A surface crowded with carboxylates poses a chemical problem: acidic side chains are well solvated, and a binder that covers them has to replace the water it strips away. The site here, on a ferredoxin from Hyphomicrobiales, was such a surface, and the binder was an antibody Fv. All structures and shifts in binding described below were computed, and none was checked by experiment.

Target sequence: MADGAFTVIDRAGASHLLPGIDGMSLMEILRAAEMPIKATCGGAAACGTCHVFVEPDYAARLPEPNEEEQDQLDHILCVEANSRLACQILWDKKKIDGLSVTLAPEE

Starting Fv: VH: QVQLLESGAELARPGASVKLSCKASGYTFTYHRMQWVRQRPGQGLEWIGAINPRNGITRYSQKFKGKATLTADTSSSTASMQLSSLASEDSAVYYCARSKGAFGYWGQGTSVTVSS VL: DIQMTQSPSSLSASLGGKVTITCKANQDVKGFVAWYQHKPGKGPRLLIYYASRLHSGISSRFSGSGSGRDYSFSISNLEPEDAATYYCLQSGSSLRTFGGGTKLEIK

Backbone model:
């Protein structure tokens, strides 16, 4: 795939290989692939439905959450050290090609 | 297991300052905001403010701007609140609480008594 | 700051009964309302979060509902240990606001 690829593990535990698209957020890519997340990113706390767990090796390559992302994460009970909002992760082949994420439980 | 251990009771004179501490354990201190809440005798709970321990950024209720100053020390996993220019109305029990979905874990409370 | 108007300020009820407490915000808080029990000499205890979700280890006798600006909290099959003061808390913005509290007495 020209811009790389990443793996998403859905809530049933199944793996899906999806194309990376430079300049798009993971939330937009997951939505385009019809993964079961809500399209509410870009707003307030409702973006908690784009919550994913990032594989730890890749979590360290991402910028730390900003205050807006942290506000949204604060509302999530199942949040963990490797939790991110998919709407806040922009695809960058050079940094995160081969990324693995797991869809978090709906809250 | 998550634990928030607050510092001991404080007795202060009007005009003084006190610094209350809240030591966190059982979770990664820098990943969750710490909240501060007070309860004056016979009154309800009041939200004071919050600190993001990762970057030190704070937020305050308008009522407590200028009264409370929140800090965090990541090396000791300790959040602190300084109360300045104490007056009798600052006599209260002060709680710290961790944000994760809601305020699910609370300290035991620190009593502050301001008397002349 | 968002205002939360909690009603009633106090109430008295019999063992085995049911009570309902309400909170009204002066603007949309997007379902981010939690309910706390507070007894003298102890820290508050989280009962309900995100309007209707029961916190881990909390009896199903406690329930919550609501959306937008209007939220309700109920306790069914009242027990003596339910005597306490109850608070709503909104977190629908970057700031937080407690309701004024409801003191529940069991007669």

Numbering runs sequentially along each chain. Binder residues are labelled heavy or light, and all others belong to the target. The site included helical residues E67, Q70, D71, D74 and H75, with loop residues E64, P65, I76 to A81 and E107 nearby. Each variant was made from the best design so far, called the parent, and compared with it.

## Variant 1: light 32, 49 and 91

With light F32W, Y49K and S91T, the Fv was predicted to bind more weakly. In the parent, light F32 and S91 had met H75, and light Y49 had rested on L77. The variant docked differently, with light W32 against Q70, L73 and D74, light T91 hydrogen bonded to D74, and light K49 paired with E67 and D71. New salt bridges did not ensure a better predicted interface.

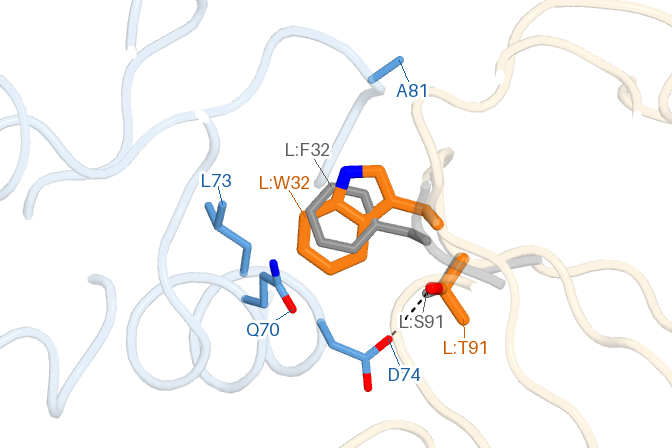
Light F32W and S91T near Q70, L73, D74 and A81, with the old binder laid onto the new pose, old side chains in gray, new ones in orange and target residues in blue. Only one of the repeated predictions is pictured each time, with dashes for its possible hydrogen bonds; some don't hold up in repeat predictions, and the text doesn't count them.

## Variant 2: heavy 54 and 99, light 53

Heavy R54Y and S99R with light R53K sent computed binding sharply down. No reliable pose emerged. Heavy R54 had formed a salt bridge with E64 and a hydrogen bond to the P65 backbone, light R53 had held E107, and heavy S99 had lacked a stable contact. Losing the E64 pairing may have mattered, but the edits were not separated.

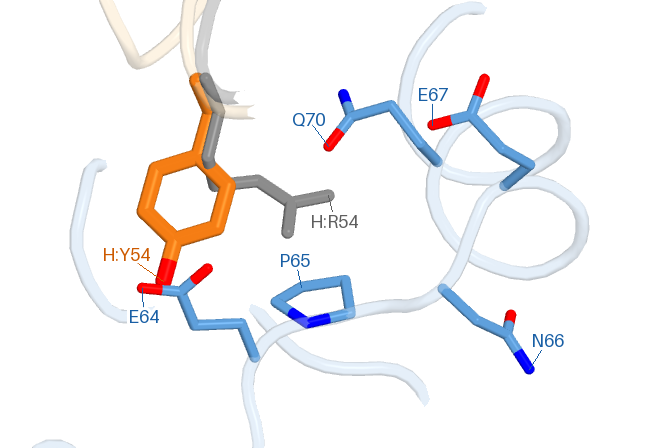
Heavy R54Y near E64, P65, E67 and Q70, with the variant laid onto the parent's pose.

## Variant 3: heavy 59

Heavy R59K was predicted to diminish binding. The arginine in CDR-H2 had formed a salt bridge with D71, which the lysine only grazed. Since the charge was unchanged, the likely difference was the longer reach and broader hydrogen bonding of the guanidinium group.

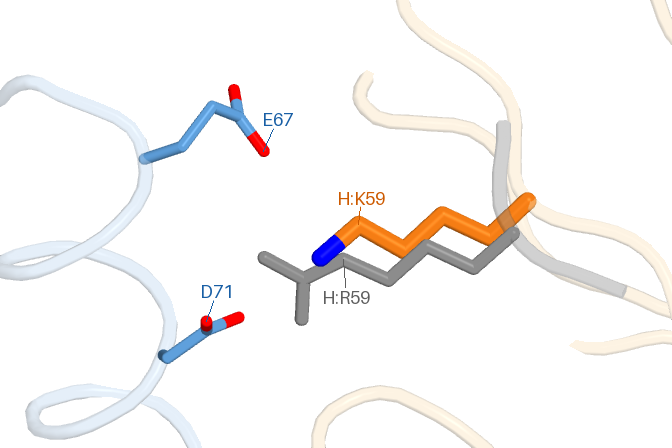
Heavy R59K beside E67 and D71.

## Variant 4: heavy 30 and 100, light 53

Combining heavy T30K and K100R with light R53F gave a poorer predicted binder. Heavy 30 made no lasting contact as either residue. Heavy R100 shifted from the lysine's place at V79 to L77, bonding to its backbone. Light F53 scarcely reached E107 and could not donate the arginine's hydrogen bond, a plausible but unisolated cost.

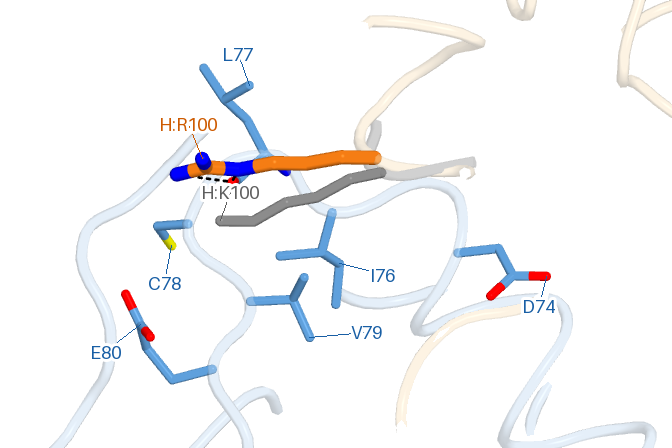
Heavy K100R near D74, L77, V79 and E80.

## Variant 5: heavy 33

Heavy R33A was predicted to bind far more weakly. This CDR-H1 arginine had lain against Q70 and formed salt bridges with E67, D71 and D74. With only a methyl group left, the complex could not be placed with confidence, suggesting that the arginine anchored the Fv on the acidic helix.

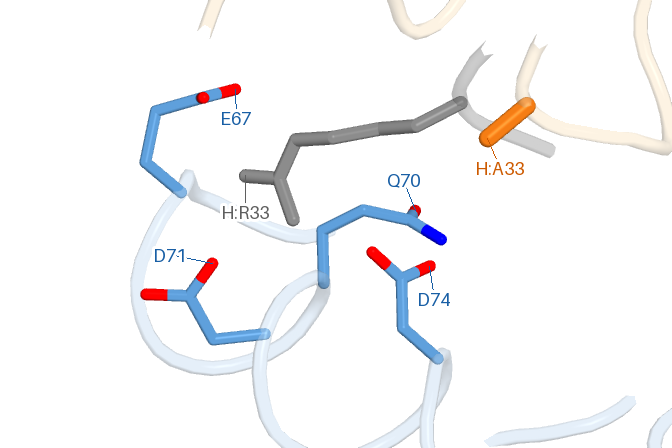
Heavy R33A near E67, Q70, D71 and D74, with the variant laid onto the parent's pose.

## Variant 6: heavy 52

Heavy N52L was predicted to boost binding. The CDR-H2 asparagine had hydrogen bonded to E67, whereas leucine lay against Q70, which heavy R33 no longer touched. Heavy K100 also gained a salt bridge with E80. E67 had other partners, so covering Q70 with a nonpolar group may have been worth more than the lost bond. This variant became the parent.

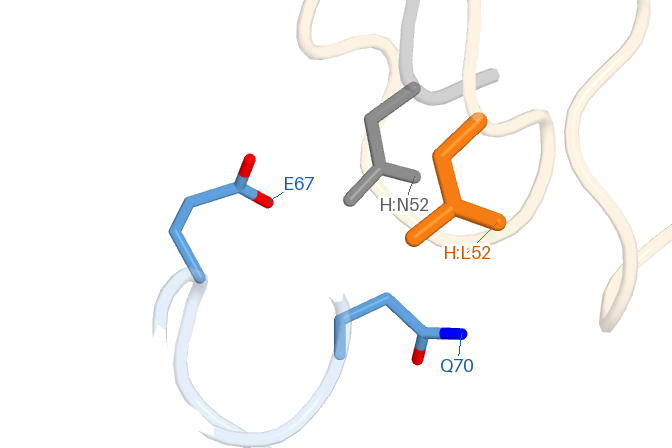
Heavy N52L beside E67 and Q70.

## Variant 7: light 55

Computed binding went up with light H55M. The CDR-L2 histidine had made no consistent contact, but methionine reached L77, a natural hydrophobic partner for its flexible side chain. Heavy H32 settled against E80 and heavy S99 against D74, while heavy K100 left V79 and E80 for the L77 backbone. The edit was carried forward.

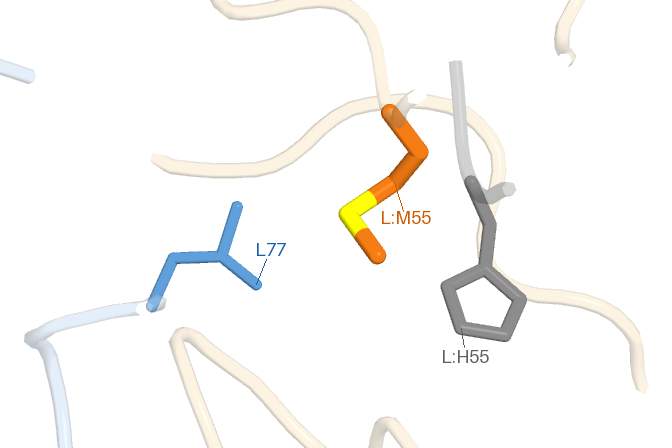
Light H55M beside L77.

## Variant 8: heavy 101

Heavy G101P made a much poorer predicted binder. The CDR-H3 glycine had formed backbone-to-backbone hydrogen bonds with D74 and I76, and the variant had no dependable pose. Proline lacks an amide hydrogen and restricts the backbone, either of which could have broken that close pairing.

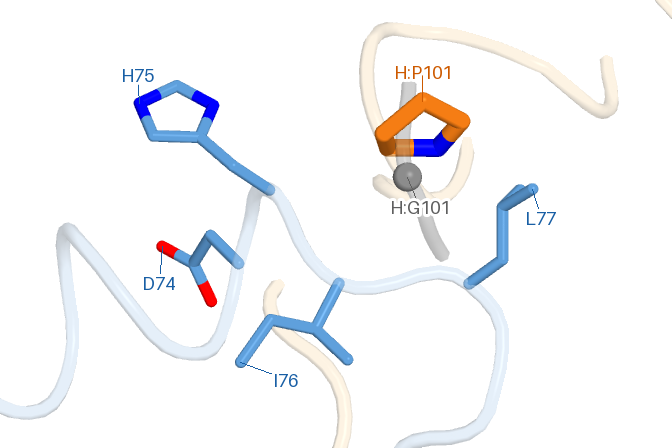
Heavy G101P near D74, H75, I76 and L77.

## Variant 9: heavy 28 and 52, light 53

Heavy T28D and L52Q with light R53F were predicted to diminish binding. Heavy D28 stayed against A81, and heavy Q52 replaced nonpolar contact with Q70 by a hydrogen bond. Light F53 lost the arginine's salt bridge and backbone bond to E107, and light Y49 let go of E107 too. Heavy K100 returned to V79 and E80. Both variants containing light R53F had now fallen behind, though neither isolated it.

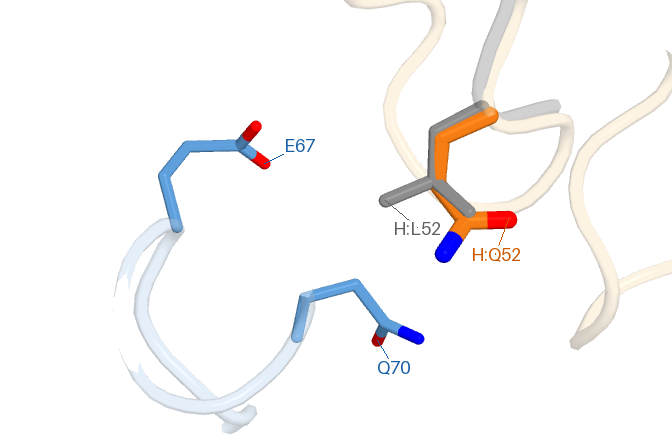
Heavy L52Q beside E67 and Q70.

## Variant 10: heavy 33, 52 and 57

With heavy R33M, L52I and I57A, computed binding went down steeply. Heavy M33 still touched D74 and bonded to it through the backbone, but the arginine's salt bridges were gone. Heavy I52 met E67 and Q70, and heavy A57 stayed at E67. Light R96 picked up D71, while heavy T28 and H32 lost the V79 to A81 stretch. The result fitted a need for charge at heavy 33, although the other edits may have contributed.

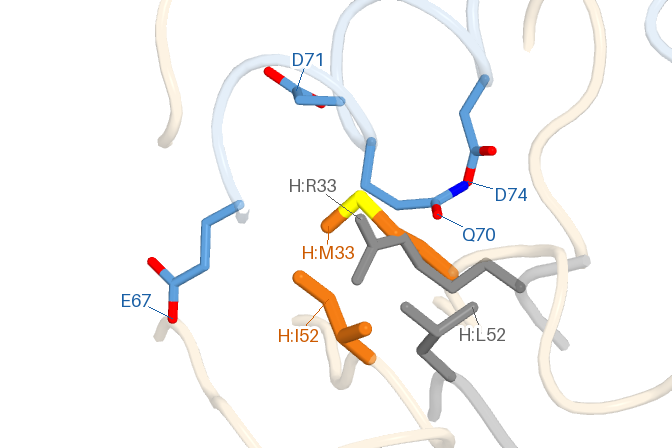
Heavy R33M and L52I near E67, Q70, D71 and D74.

## Variant 11: heavy 31

Heavy Y31F left predicted binding about the same. The CDR-H1 tyrosine had rested on A81. Phenylalanine touched V79, E80 and A81, and its backbone bonded to Q70. The hydroxyl appeared dispensable, but the extra contacts brought no clear gain, and the parent was kept.

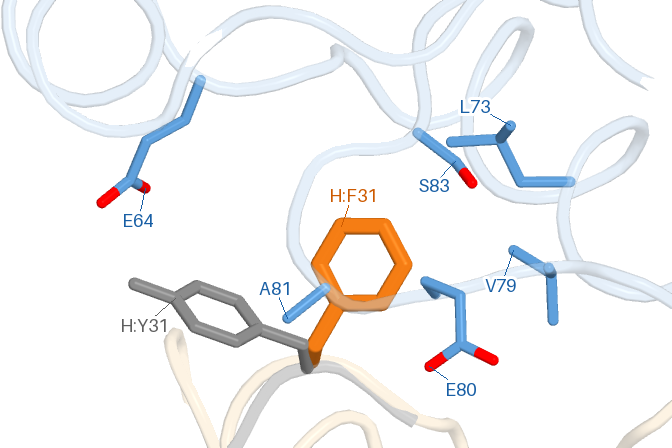
Heavy Y31F near V79, E80 and A81.

## Variant 12: heavy 33 and 101, light 91

The Fv carrying heavy R33K and G101I with light S91R was predicted to bind much more weakly. It found no convincing pose. The edits struck the salt bridges of heavy R33, the backbone pairing of heavy G101 and the hydrogen bonds from light S91 to H75 all at once, so they did not show whether lysine alone could serve at heavy 33.

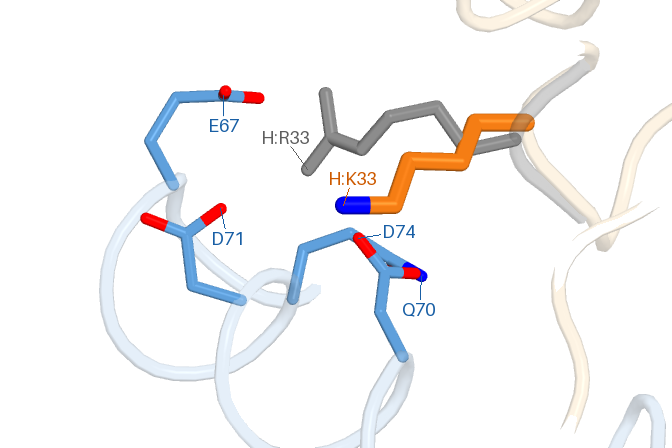
Heavy R33K near E67, Q70, D71 and D74, with the variant laid onto the parent's pose.

## Variant 13: heavy 101

Computed binding went down with heavy G101S. Serine kept the backbone bond to D74 and touched L77, but lost the bond to I76. Light Y49 and R53 also loosened their hold on E107. Even a small side chain seemed to disturb the close approach that glycine allowed.

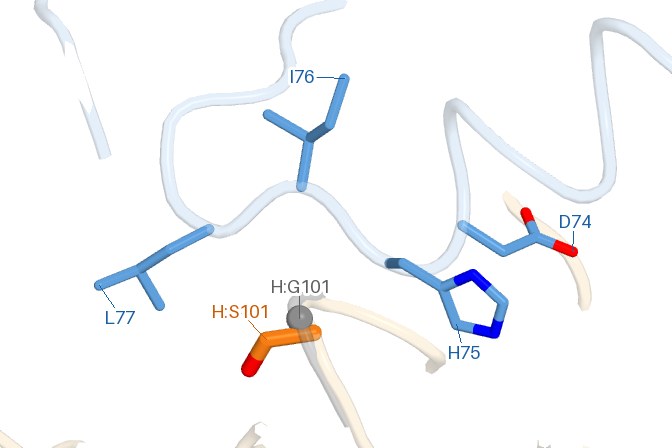
Heavy G101S near D74, H75, I76 and L77.

## Variant 14: heavy 33

Heavy R33Y was a poorer predicted binder. Tyrosine lay against Q70 and D74 and hydrogen bonded to D71, while heavy S99 gained a bond to D74 and heavy K100 moved toward C78 and V79. Its bulk and hydroxyl may explain why it cost less than alanine had in an earlier parent, but a neutral ring could not supply salt bridges.

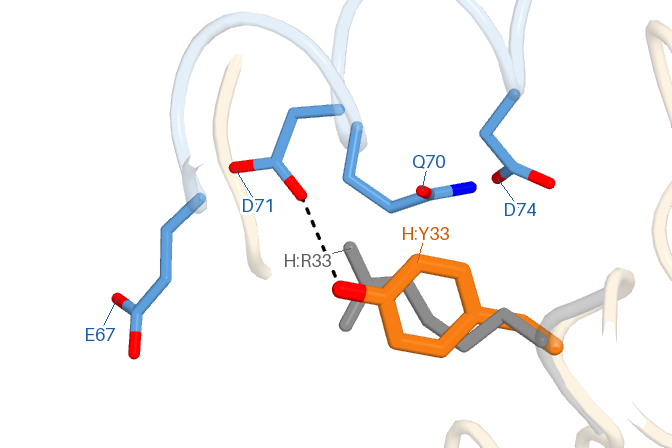
Heavy R33Y near E67, Q70, D71 and D74.

## Variant 15: heavy 57

Heavy I57H made little difference to computed binding. In CDR-H2, isoleucine had leaned on E67, and histidine hydrogen bonded to it instead. Heavy K100 regained E80, while heavy R33 lost some close contact with D74. These changes may have offset one another, and the edit was not kept.

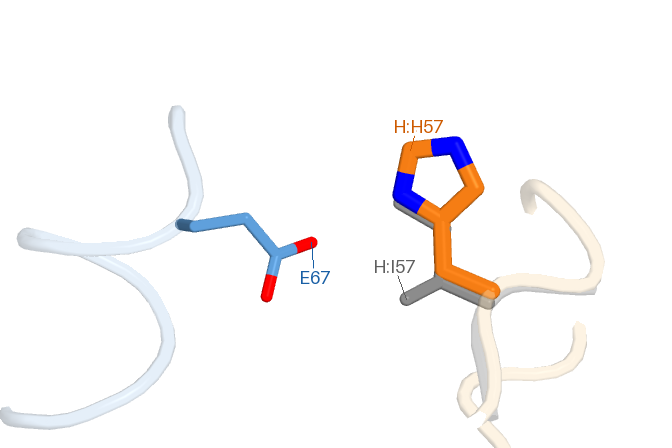
Heavy I57H beside E67.

## Variant 16: heavy 28, 57 and 100

With heavy T28S, I57N and K100A, the Fv was predicted to bind more tightly. Heavy S28 drew back from A81, and heavy N57 hydrogen bonded to E67. Heavy A100 gave up the lysine's bond to the L77 backbone and only brushed D74, I76 and L77.

An amide suits a carboxylate, but histidine had bonded there without benefit. The lysine had kept switching partners and may have contributed little. The contacts did not settle which edit helped, and all were carried forward.

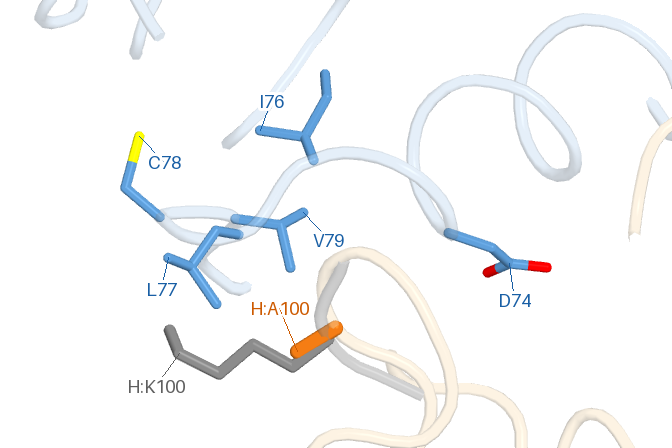
Heavy K100A near D74, I76, L77 and V79.

## Variant 17: heavy 101, light 55 and 91

Heavy G101Y with light M55Y and S91H was predicted to diminish binding severely. No trustworthy pose remained. Rings had replaced the glycine paired with D74 and I76, the methionine on L77 and the serine bonded to H75. Crowding was a likely cause, consistent with the other substitutions at heavy 101, but no single edit could be blamed.

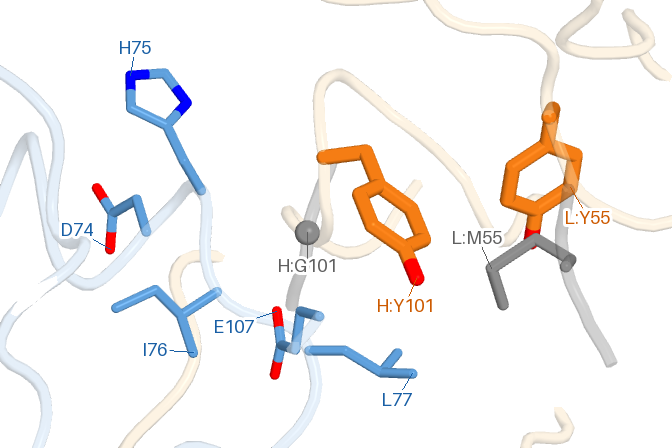
Heavy G101Y and light M55Y near D74, I76, L77 and E107.

## Variant 18: heavy 59

Heavy R59K left computed binding essentially unchanged. In this parent the arginine formed salt bridges with E67 and D71, and lysine preserved them. The same edit had lost its grip on D71 in the starting design, so the altered neighbors in CDR-H2 may have brought the acids within reach. The parent was retained.

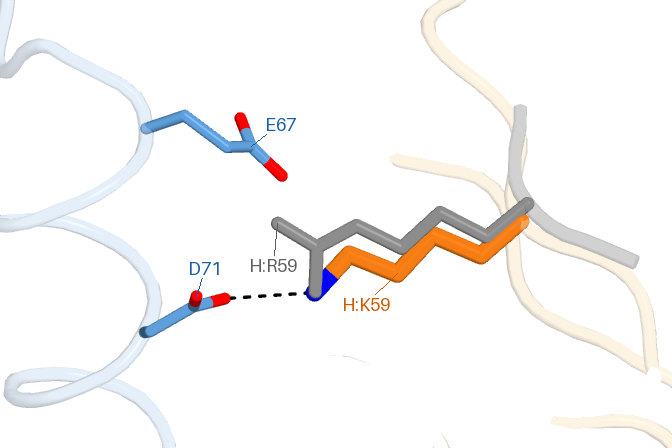
Heavy R59K beside E67 and D71.

## The resulting design

The best design was variant 16, carrying heavy T28S, N52L, I57N and K100A with light H55M. It was predicted to bind far more tightly than the start, with a confidently modelled interface.

Final Fv: VH: QVQLLESGAELARPGASVKLSCKASGYSFTYHRMQWVRQRPGQGLEWIGAILPRNGNTRYSQKFKGKATLTADTSSSTASMQLSSLASEDSAVYYCARSAGAFGYWGQGTSVTVSS VL: DIQMTQSPSSLSASLGGKVTITCKANQDVKGFVAWYQHKPGKGPRLLIYYASRLMSGISSRFSGSGSGRDYSFSISNLEPEDAATYYCLQSGSSLRTFGGGTKLEIK

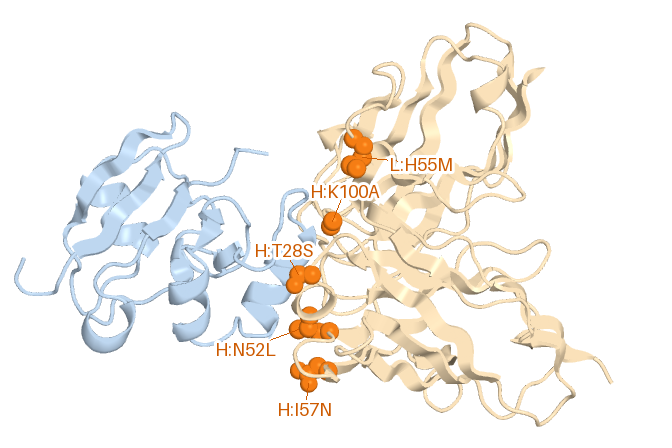
The whole final complex, with the target in pale blue, the binder in pale orange and side chains that differ from the start as orange spheres.

## What this target wanted

The predictions favored cations placed against specific acids. Arginine at heavy 33, facing E67, D71 and D74, outdid every replacement, while heavy 59 accepted lysine only in the later parent. The arginines at heavy 54 and light 53, facing E64 and E107, looked worth keeping, though they were changed only in combinations.

The predictions also favored glycine at heavy 101 for backbone pairing with D74 and I76, leucine at heavy 52 against Q70, and methionine at light 55 against L77. Light S91 and F32 held H75, and light Y49 met L77 and E107. Heavy 31 took either tyrosine or phenylalanine, and heavy 57 tolerated polar partners for E67.

The changes to avoid, by these computations, were neutralizing heavy 33, adding a side chain at heavy 101, and adding positive charge indiscriminately. No variant with an added lysine or arginine improved, and the best design had one lysine fewer than the start.